# Shaping a minibinder against a hemerythrin domain

The target is a hemerythrin domain-containing protein from a Solirubrobacterales bacterium.

Target sequence: MKRSEALKPLSREHHQALYAAKVIRDQKGGGDSAGKFVEFWEEEALVHFRIEEEVLLPGSGLTGPDRDPEVARMLSEHLALRRAAAKIESGEASPEDLVATAELLTSHVRFEERELFPRIESQLSEAELERLTIAIQEAEKAARDQRFRPS

Starting binder: GKGGPVDEEDYNVLADVYRVYKKKLKKEYKKSKDPEFRRKAKKVLKKVAKYDEKDLERARNNSALADKLFELGYMMRKILKMQ

Predicted structure:
Amino acid sequence: MKRSEALKPLSREHHQALYAAKVIRDQKGGGDSAGKFVEFWEEEALVHFRIEEEVLLPGSGLTGPDRDPEVARMLSEHLALRRAAAKIESGEASPEDLVATAELLTSHVRFEERELFPRIESQLSEAELERLTIAIQEAEKAARDQRFRPS
Amino acid sequence: GKGGPVDEEDYNVLADVYRVYKKKLKKEYKKSKDPEFRRKAKKVLKKVAKYDEKDLERARNNSALADKLFELGYMMRKILKMQ
């Protein structure tokens, strides 16, 4: 299935996530895995998650997490990844923790690409997708212009 | 390891990333006056020049080649974010 123009910026950001996860798995959570994860987290993931939560979901036509299990899954995995990132940033994560985090990140991206995004694309009309395209592009620009800092 | 077939959706994202960021990085390299950006962009673009559209098409069925292009796509985006 061809990715809608609305979602291509997010899918391209998923490429960065998949690569970071691959590096961690290849190193089995050792070497510079923690540093590579933190770099990815700060440069890519925080803004990406916020755009998905604050722009994509409200513009998706889907209901909230109390009624939509895929929305609930997205939000719960975002929380789990934020908690894993905090453990990695504190220096308390073991190599095993890093591998588990890479596996969760990969599974999360696959869920969005293969299940959530196609459902959003089928839910929305062409006009709604066009509005979502603009909203996501504006959010990406705003995040860049504000020099958002990860926390 | 040896390359095998790549998942179609993974390949589609890879190809989109590679083409979009290659075009944008070449454009920004020509425009930029920042020496550090230019140095890093030139270094990656030299590696990117080793692969053409035939290589990108071959990557559909060669996961080892796809992994190399995957890394180059990652690097191009990282450099673009320096701007």

Every structure and outcome here is a computed prediction, with no experiment to confirm it.

## Where helices 1 and 4 meet the target

Which way does predicted affinity move when binder valine 17 goes to leucine and glutamate 71 to isoleucine? Steeply downward. In the parent, the best design so far, Val17 on helix 1 rests against target Arg12 and His15, and Glu71 on helix 4 against target Tyr19. The mutant has no reliable bound structure. Leucine may crowd its site, but the two replacements cannot be judged separately.

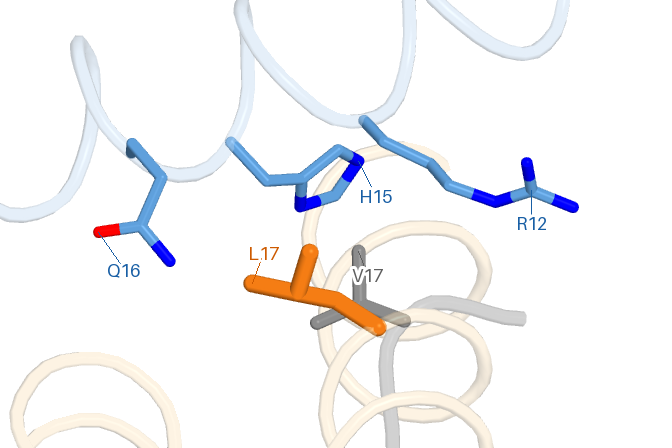
Binder valine 17 to leucine near target Arg12, His15 and Gln16, with the old side chain gray, the new one orange and the target's residues blue. Throughout, dashed lines are the polar contacts of just the one model drawn; a bond that most other predictions lack is treated as absent in the text.

Imagine a binder that differs from the parent only by phenylalanine 70 to isoleucine and arginine 77 to tyrosine. How does its modelled affinity compare? It is far lower. On helix 4, the parent's Phe70 lies against target His15, Leu18, Tyr19 and Lys22, while its Arg77 forms salt bridges with target Glu13 and Glu44. The mutant cannot be placed with confidence, and losing either the broad ring or the positive charge could be responsible.

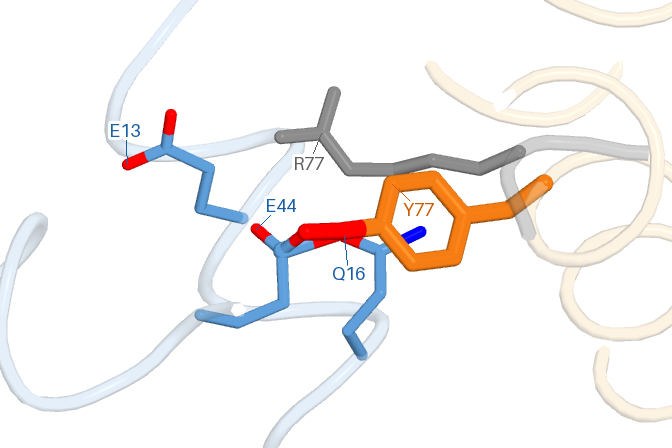
Binder arginine 77 to tyrosine, with target Glu13, Gln16 and Glu44.

Can you tell how binding shifts, if at all, with binder tyrosine 21 to lysine? It is predicted to fall sharply. The parent's Tyr21, on helix 1, leans on target Arg12. No dependable complex emerges for the mutant, but trading an aromatic ring for a positive charge beside an arginine plausibly turns packing into repulsion.

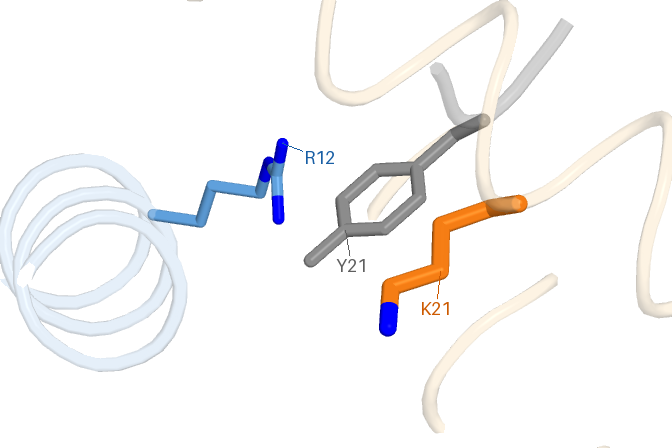
Binder tyrosine 21 to lysine, beside target Arg12.

True or false: changing binder tyrosine 74 to asparagine strengthens binding? False; computed binding gets much weaker. The parent's Tyr74, on helix 4, packs against target Gln16 and Tyr19, and its backbone hydrogen-bonds to that glutamine. The mutant's placement is uncertain, though a short, polar asparagine probably cannot cover the surface that the ring does.

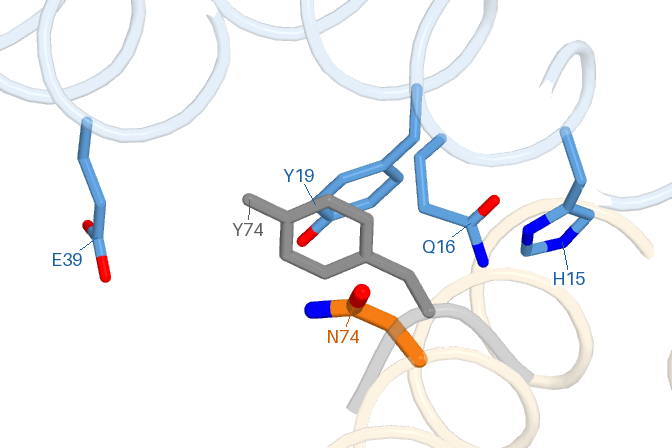
Binder tyrosine 74 to asparagine, among target His15, Gln16, Tyr19 and Glu39.

Does binder glutamate 71 to asparagine bring stronger binding than the parent's? No, predicted binding weakens. Asparagine keeps the contact with target Tyr19 and even adds a hydrogen bond to it. Elsewhere, binder Glu9 reaches target Arg114, while binder Arg77 stops packing against target Glu44. These contacts do not clearly explain the decline, and they show that an extra hydrogen bond guarantees nothing.

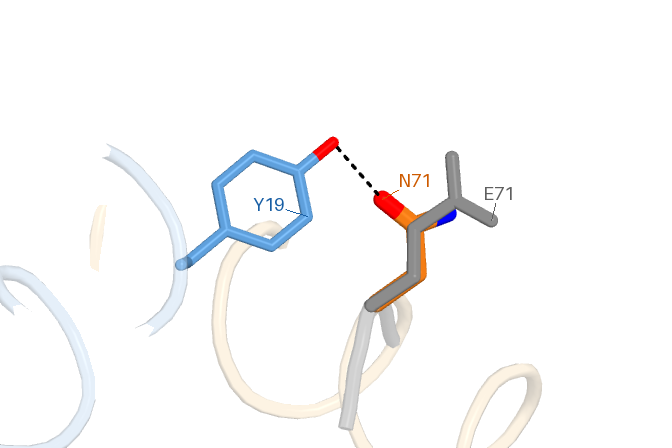
Binder glutamate 71 to asparagine, beside target Tyr19.

In which direction does modelled affinity move with binder tyrosine 74 to methionine? Far downward. Methionine is hydrophobic and flexible, yet putting it in place of the ring that meets target Gln16 and Tyr19 leaves no trustworthy bound arrangement. Taken with the asparagine mutant, this suggests that the site depends on shape as well as on hydrophobic surface.

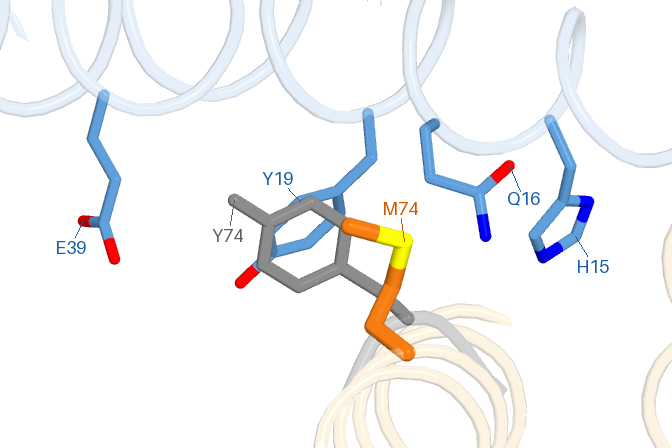
Binder tyrosine 74 to methionine, among target His15, Gln16, Tyr19 and Glu39.

Suppose the binder's only replacement is tyrosine 74 to tryptophan. How does its affinity compare with the parent's? It is predicted to be much lower. Tryptophan still packs against target Gln16 and Tyr19, but the backbone hydrogen bond to the glutamine disappears, as does the salt bridge from binder Asp10 to target Arg114. The larger ring may nudge the binder out of position, so being aromatic does not seem to be enough.

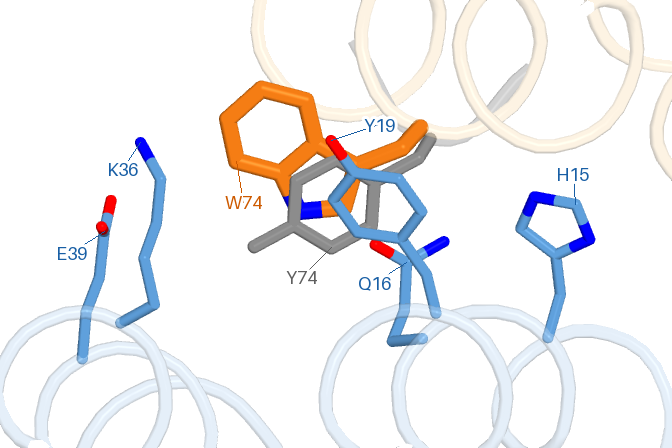
Binder tyrosine 74 to tryptophan, with target His15, Gln16, Tyr19, Lys36 and Glu39.

## The loop before helix 1

How, if at all, does binding shift with binder aspartate 7 to proline? It shifts upward in the prediction, and this mutant becomes the parent. The aspartate in this loop forms a salt bridge with target Arg114, whereas proline only grazes target Arg110. Nearby, binder Glu9 gains contact with target Arg110 and Glu113, and binder Asp10 meets target Leu18 while losing its own bridge to target Arg114. Binder Lys81 also stops packing against target Glu44. Proline restricts the backbone, which may seat the start of helix 1 well enough to outweigh the lost charge pairs.

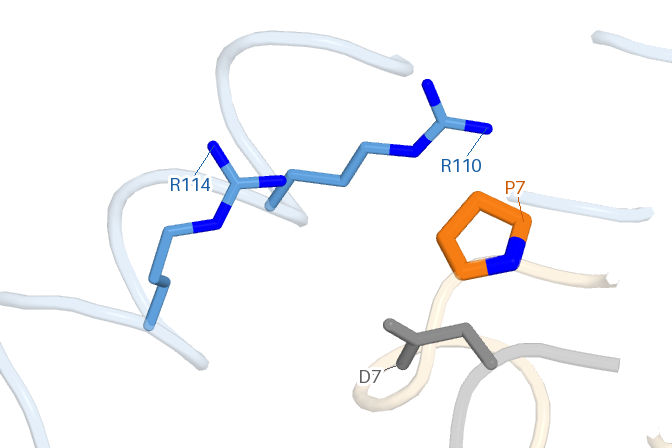
Binder aspartate 7 to proline, with target Arg110 and Arg114.

## Along helix 4

True or false: binder glutamate 71 to tyrosine, together with arginine 77 to histidine, strengthens binding? True, modelled binding improves, and both replacements join Pro7 in the parent. Binder Tyr71 lies against target Tyr19 as the glutamate does, now offering one ring to another. Binder His77 gives up the salt bridges to target Glu13 and Glu44, but packs against target Gln16 and Glu44 and hydrogen-bonds to the latter. Binder Tyr74 loses its packing against target Gln16. Aromatic contact or a more compact polar fit could help, but neither replacement is tested alone.

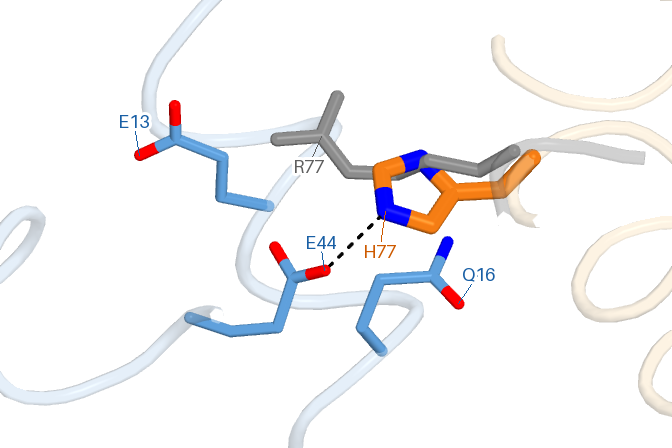
Binder arginine 77 to histidine, with target Glu13, Gln16 and Glu44.

## The face of helix 1 and its neighbours on helix 4

Do binder valine 13 to glutamine and glycine 73 to tyrosine give stronger binding than the parent's? No, computed binding weakens greatly. The parent's Val13, on helix 1, nestles against target Ser11, His15 and Glu113, and its Gly73, on helix 4, just brushes target His15 and Gln16. The mutant finds no convincing placement. Both replacements add bulk near the same target histidine, so either might cause crowding.

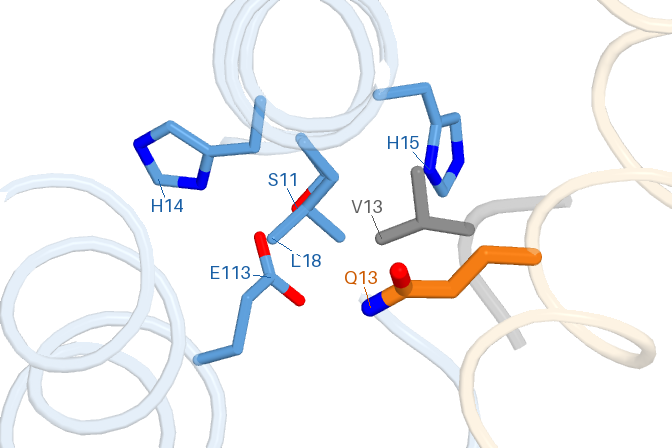
Binder valine 13 to glutamine, among target Ser11, His14, His15, Leu18 and Glu113.

Where does predicted affinity go with binder aspartate 10 to lysine and valine 13 to isoleucine? A long way down. The parent's Asp10, on helix 1, touches target Leu18 and forms a salt bridge with target Arg110. Lysine reverses that charge, while isoleucine adds a carbon where the valine meets target His15. Repulsion and crowding are both plausible, but with paired replacements and no reliable complex, the cause stays open.

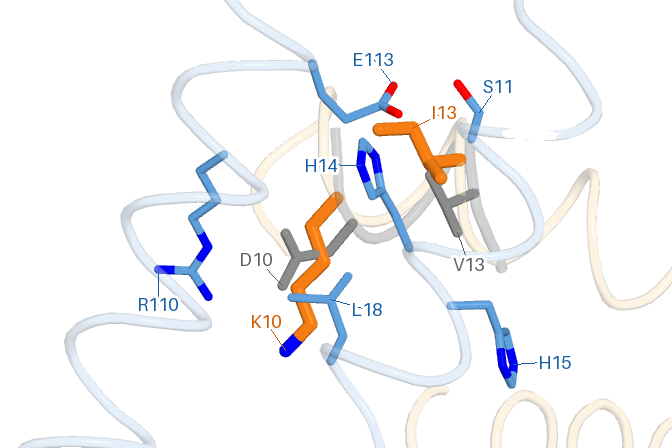
Binder valine 13 to isoleucine and aspartate 10 to lysine, laid onto the parent's pose near target His15, Leu18, Arg110 and Glu113.

Picture the parent with just tyrosine 21 changed to tryptophan. How does its expected affinity compare? It is lower. In this parent, Tyr21 only skims target Arg12 and Gln16, and tryptophan skims the arginine alone. Binder Tyr74 gains a hydrogen bond to target Glu39, while binder Val13 loses contact with target Ser11. The bigger ring adds no close packing, though these small changes leave the loss largely unexplained.

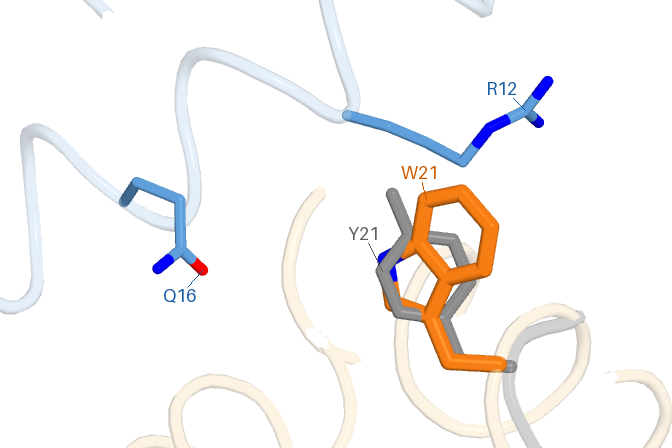
Binder tyrosine 21 to tryptophan, with target Arg12 and Gln16.

Can you say how binding shifts with binder aspartate 67 to tyrosine? It is predicted to drop steeply. The parent's Asp67, on helix 4, both packs against target Lys22 and forms a salt bridge with it. Tyrosine keeps the packing but cannot pair with the charge, which suggests that the negative charge is what counts here.

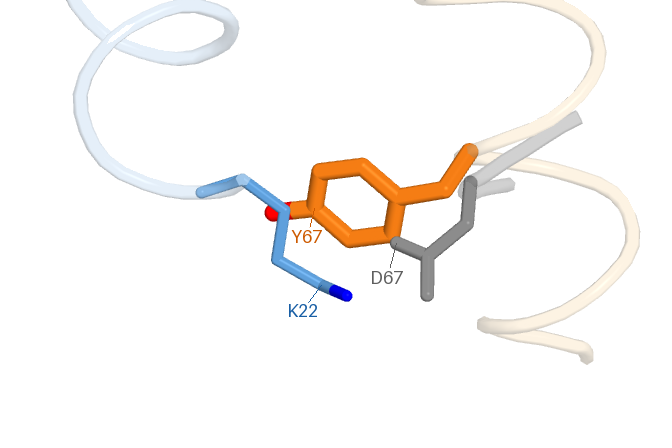
Binder aspartate 67 to tyrosine, beside target Lys22.

True or false: binder valine 17 to serine strengthens binding? True, predicted binding improves, and the serine is carried into the parent. Like valine, it sits against target Arg12 and His15, but it also hydrogen-bonds to the histidine. Binder Val13 now reaches target His14 and Leu18 in place of Ser11, and binder Tyr21 hydrogen-bonds to the backbone of target Arg12. In exchange, binder Asp67 loses its packing against target Lys22, and binder Lys78 its salt bridge to target Glu43. A small polar side chain may let helix 1 settle more snugly, which also fits the poor showing of the mutant with leucine here.

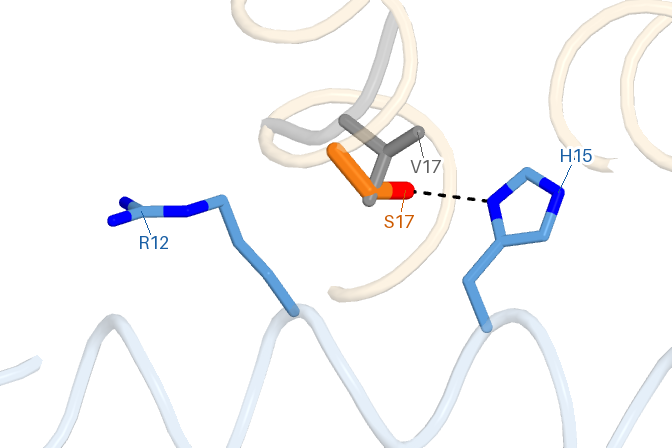
Binder valine 17 to serine, with target Arg12 and His15.

Does binder valine 13 to phenylalanine produce stronger binding than the parent's? No, modelled binding is far weaker. The valine is now surrounded by target His14, His15, Leu18 and Glu113, and with phenylalanine the binder cannot be reliably positioned. Because this replacement comes alone, it points to a site with too little room for a ring.

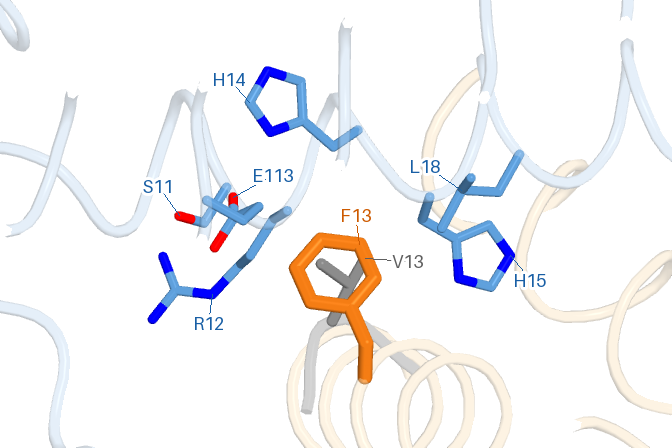
Binder valine 13 to phenylalanine, among target His14, His15, Leu18 and Glu113.

Which way does computed affinity move with binder valine 13 to arginine and aspartate 67 to leucine? Sharply downward, so the parent stays. Arginine brings a long, charged chain to the valine's site by target His15 and Leu18, and leucine cannot keep the salt bridge to target Lys22. No dependable complex results, and the single replacements at these positions suggest that both could contribute.

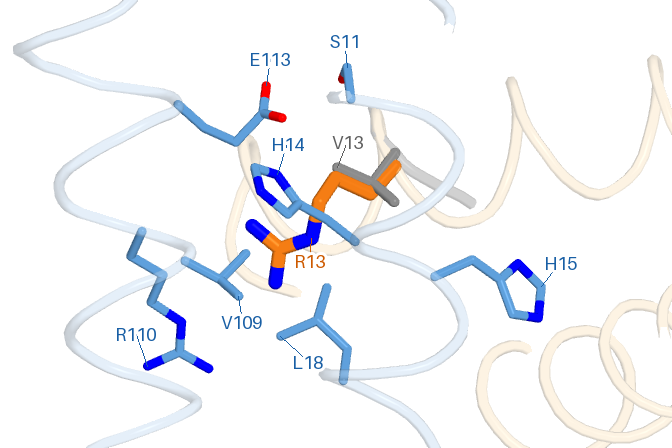
Binder valine 13 to arginine, laid onto the parent's pose near target His14, His15, Leu18, Arg110 and Glu113.

## The interface as a whole

The best design of the series carries Pro7, Ser17, Tyr71 and His77, and is predicted to bind far better than the starting binder.

Its sequence: GKGGPVPEEDYNVLADSYRVYKKKLKKEYKKSKDPEFRRKAKKVLKKVAKYDEKDLERARNNSALADKLFYLGYMMHKILKMQ

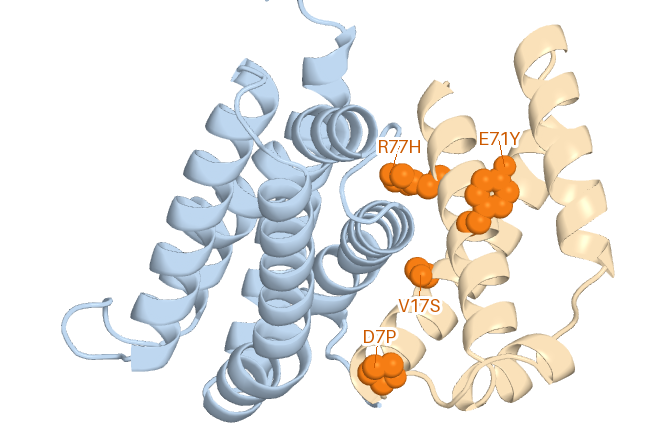
The whole final complex, with the target pale blue, the binder pale orange and the side chains that differ from the start as orange spheres.

So what does this target want from a binder? The predictions favor two helices gathered around the target's stretch from Arg12 to Lys22. On binder helix 1, they favor small side chains facing target His15: a compact, hydrophobic Val13 and a hydrogen-bonding Ser17. Binder Tyr21, which hydrogen-bonds to target Arg12 and Gln16 in the final model, does better than lysine or tryptophan, and proline suits position 7 in the preceding loop.

On binder helix 4, the favored design lays Phe70 against target His15 and Leu18, Tyr71 and Tyr74 against target Tyr19, and His77 against target Gln16 and Glu44. The evidence is firmest for binder Tyr74, since the other three are tested only in pairs. Around this core, binder Glu9, Asp10, Asp16 and Asp67 pair with target Arg114, Arg110, Arg12 and Lys22 respectively, and binder Lys78 and Lys81 with target Glu39 and Glu44.

The predictions argue against enlarging binder Val13, replacing its Tyr21 or Tyr74, putting asparagine at 71 or removing the charge at 67. With less certainty, they also disfavor extra bulk at binder positions 17 and 73 and a positive charge at 10. Salt bridges need judging one by one: those of binder Asp7 and Arg77 disappear in mutants that improve, while both mutants that lose the bridge to target Lys22 are predicted to bind far more weakly.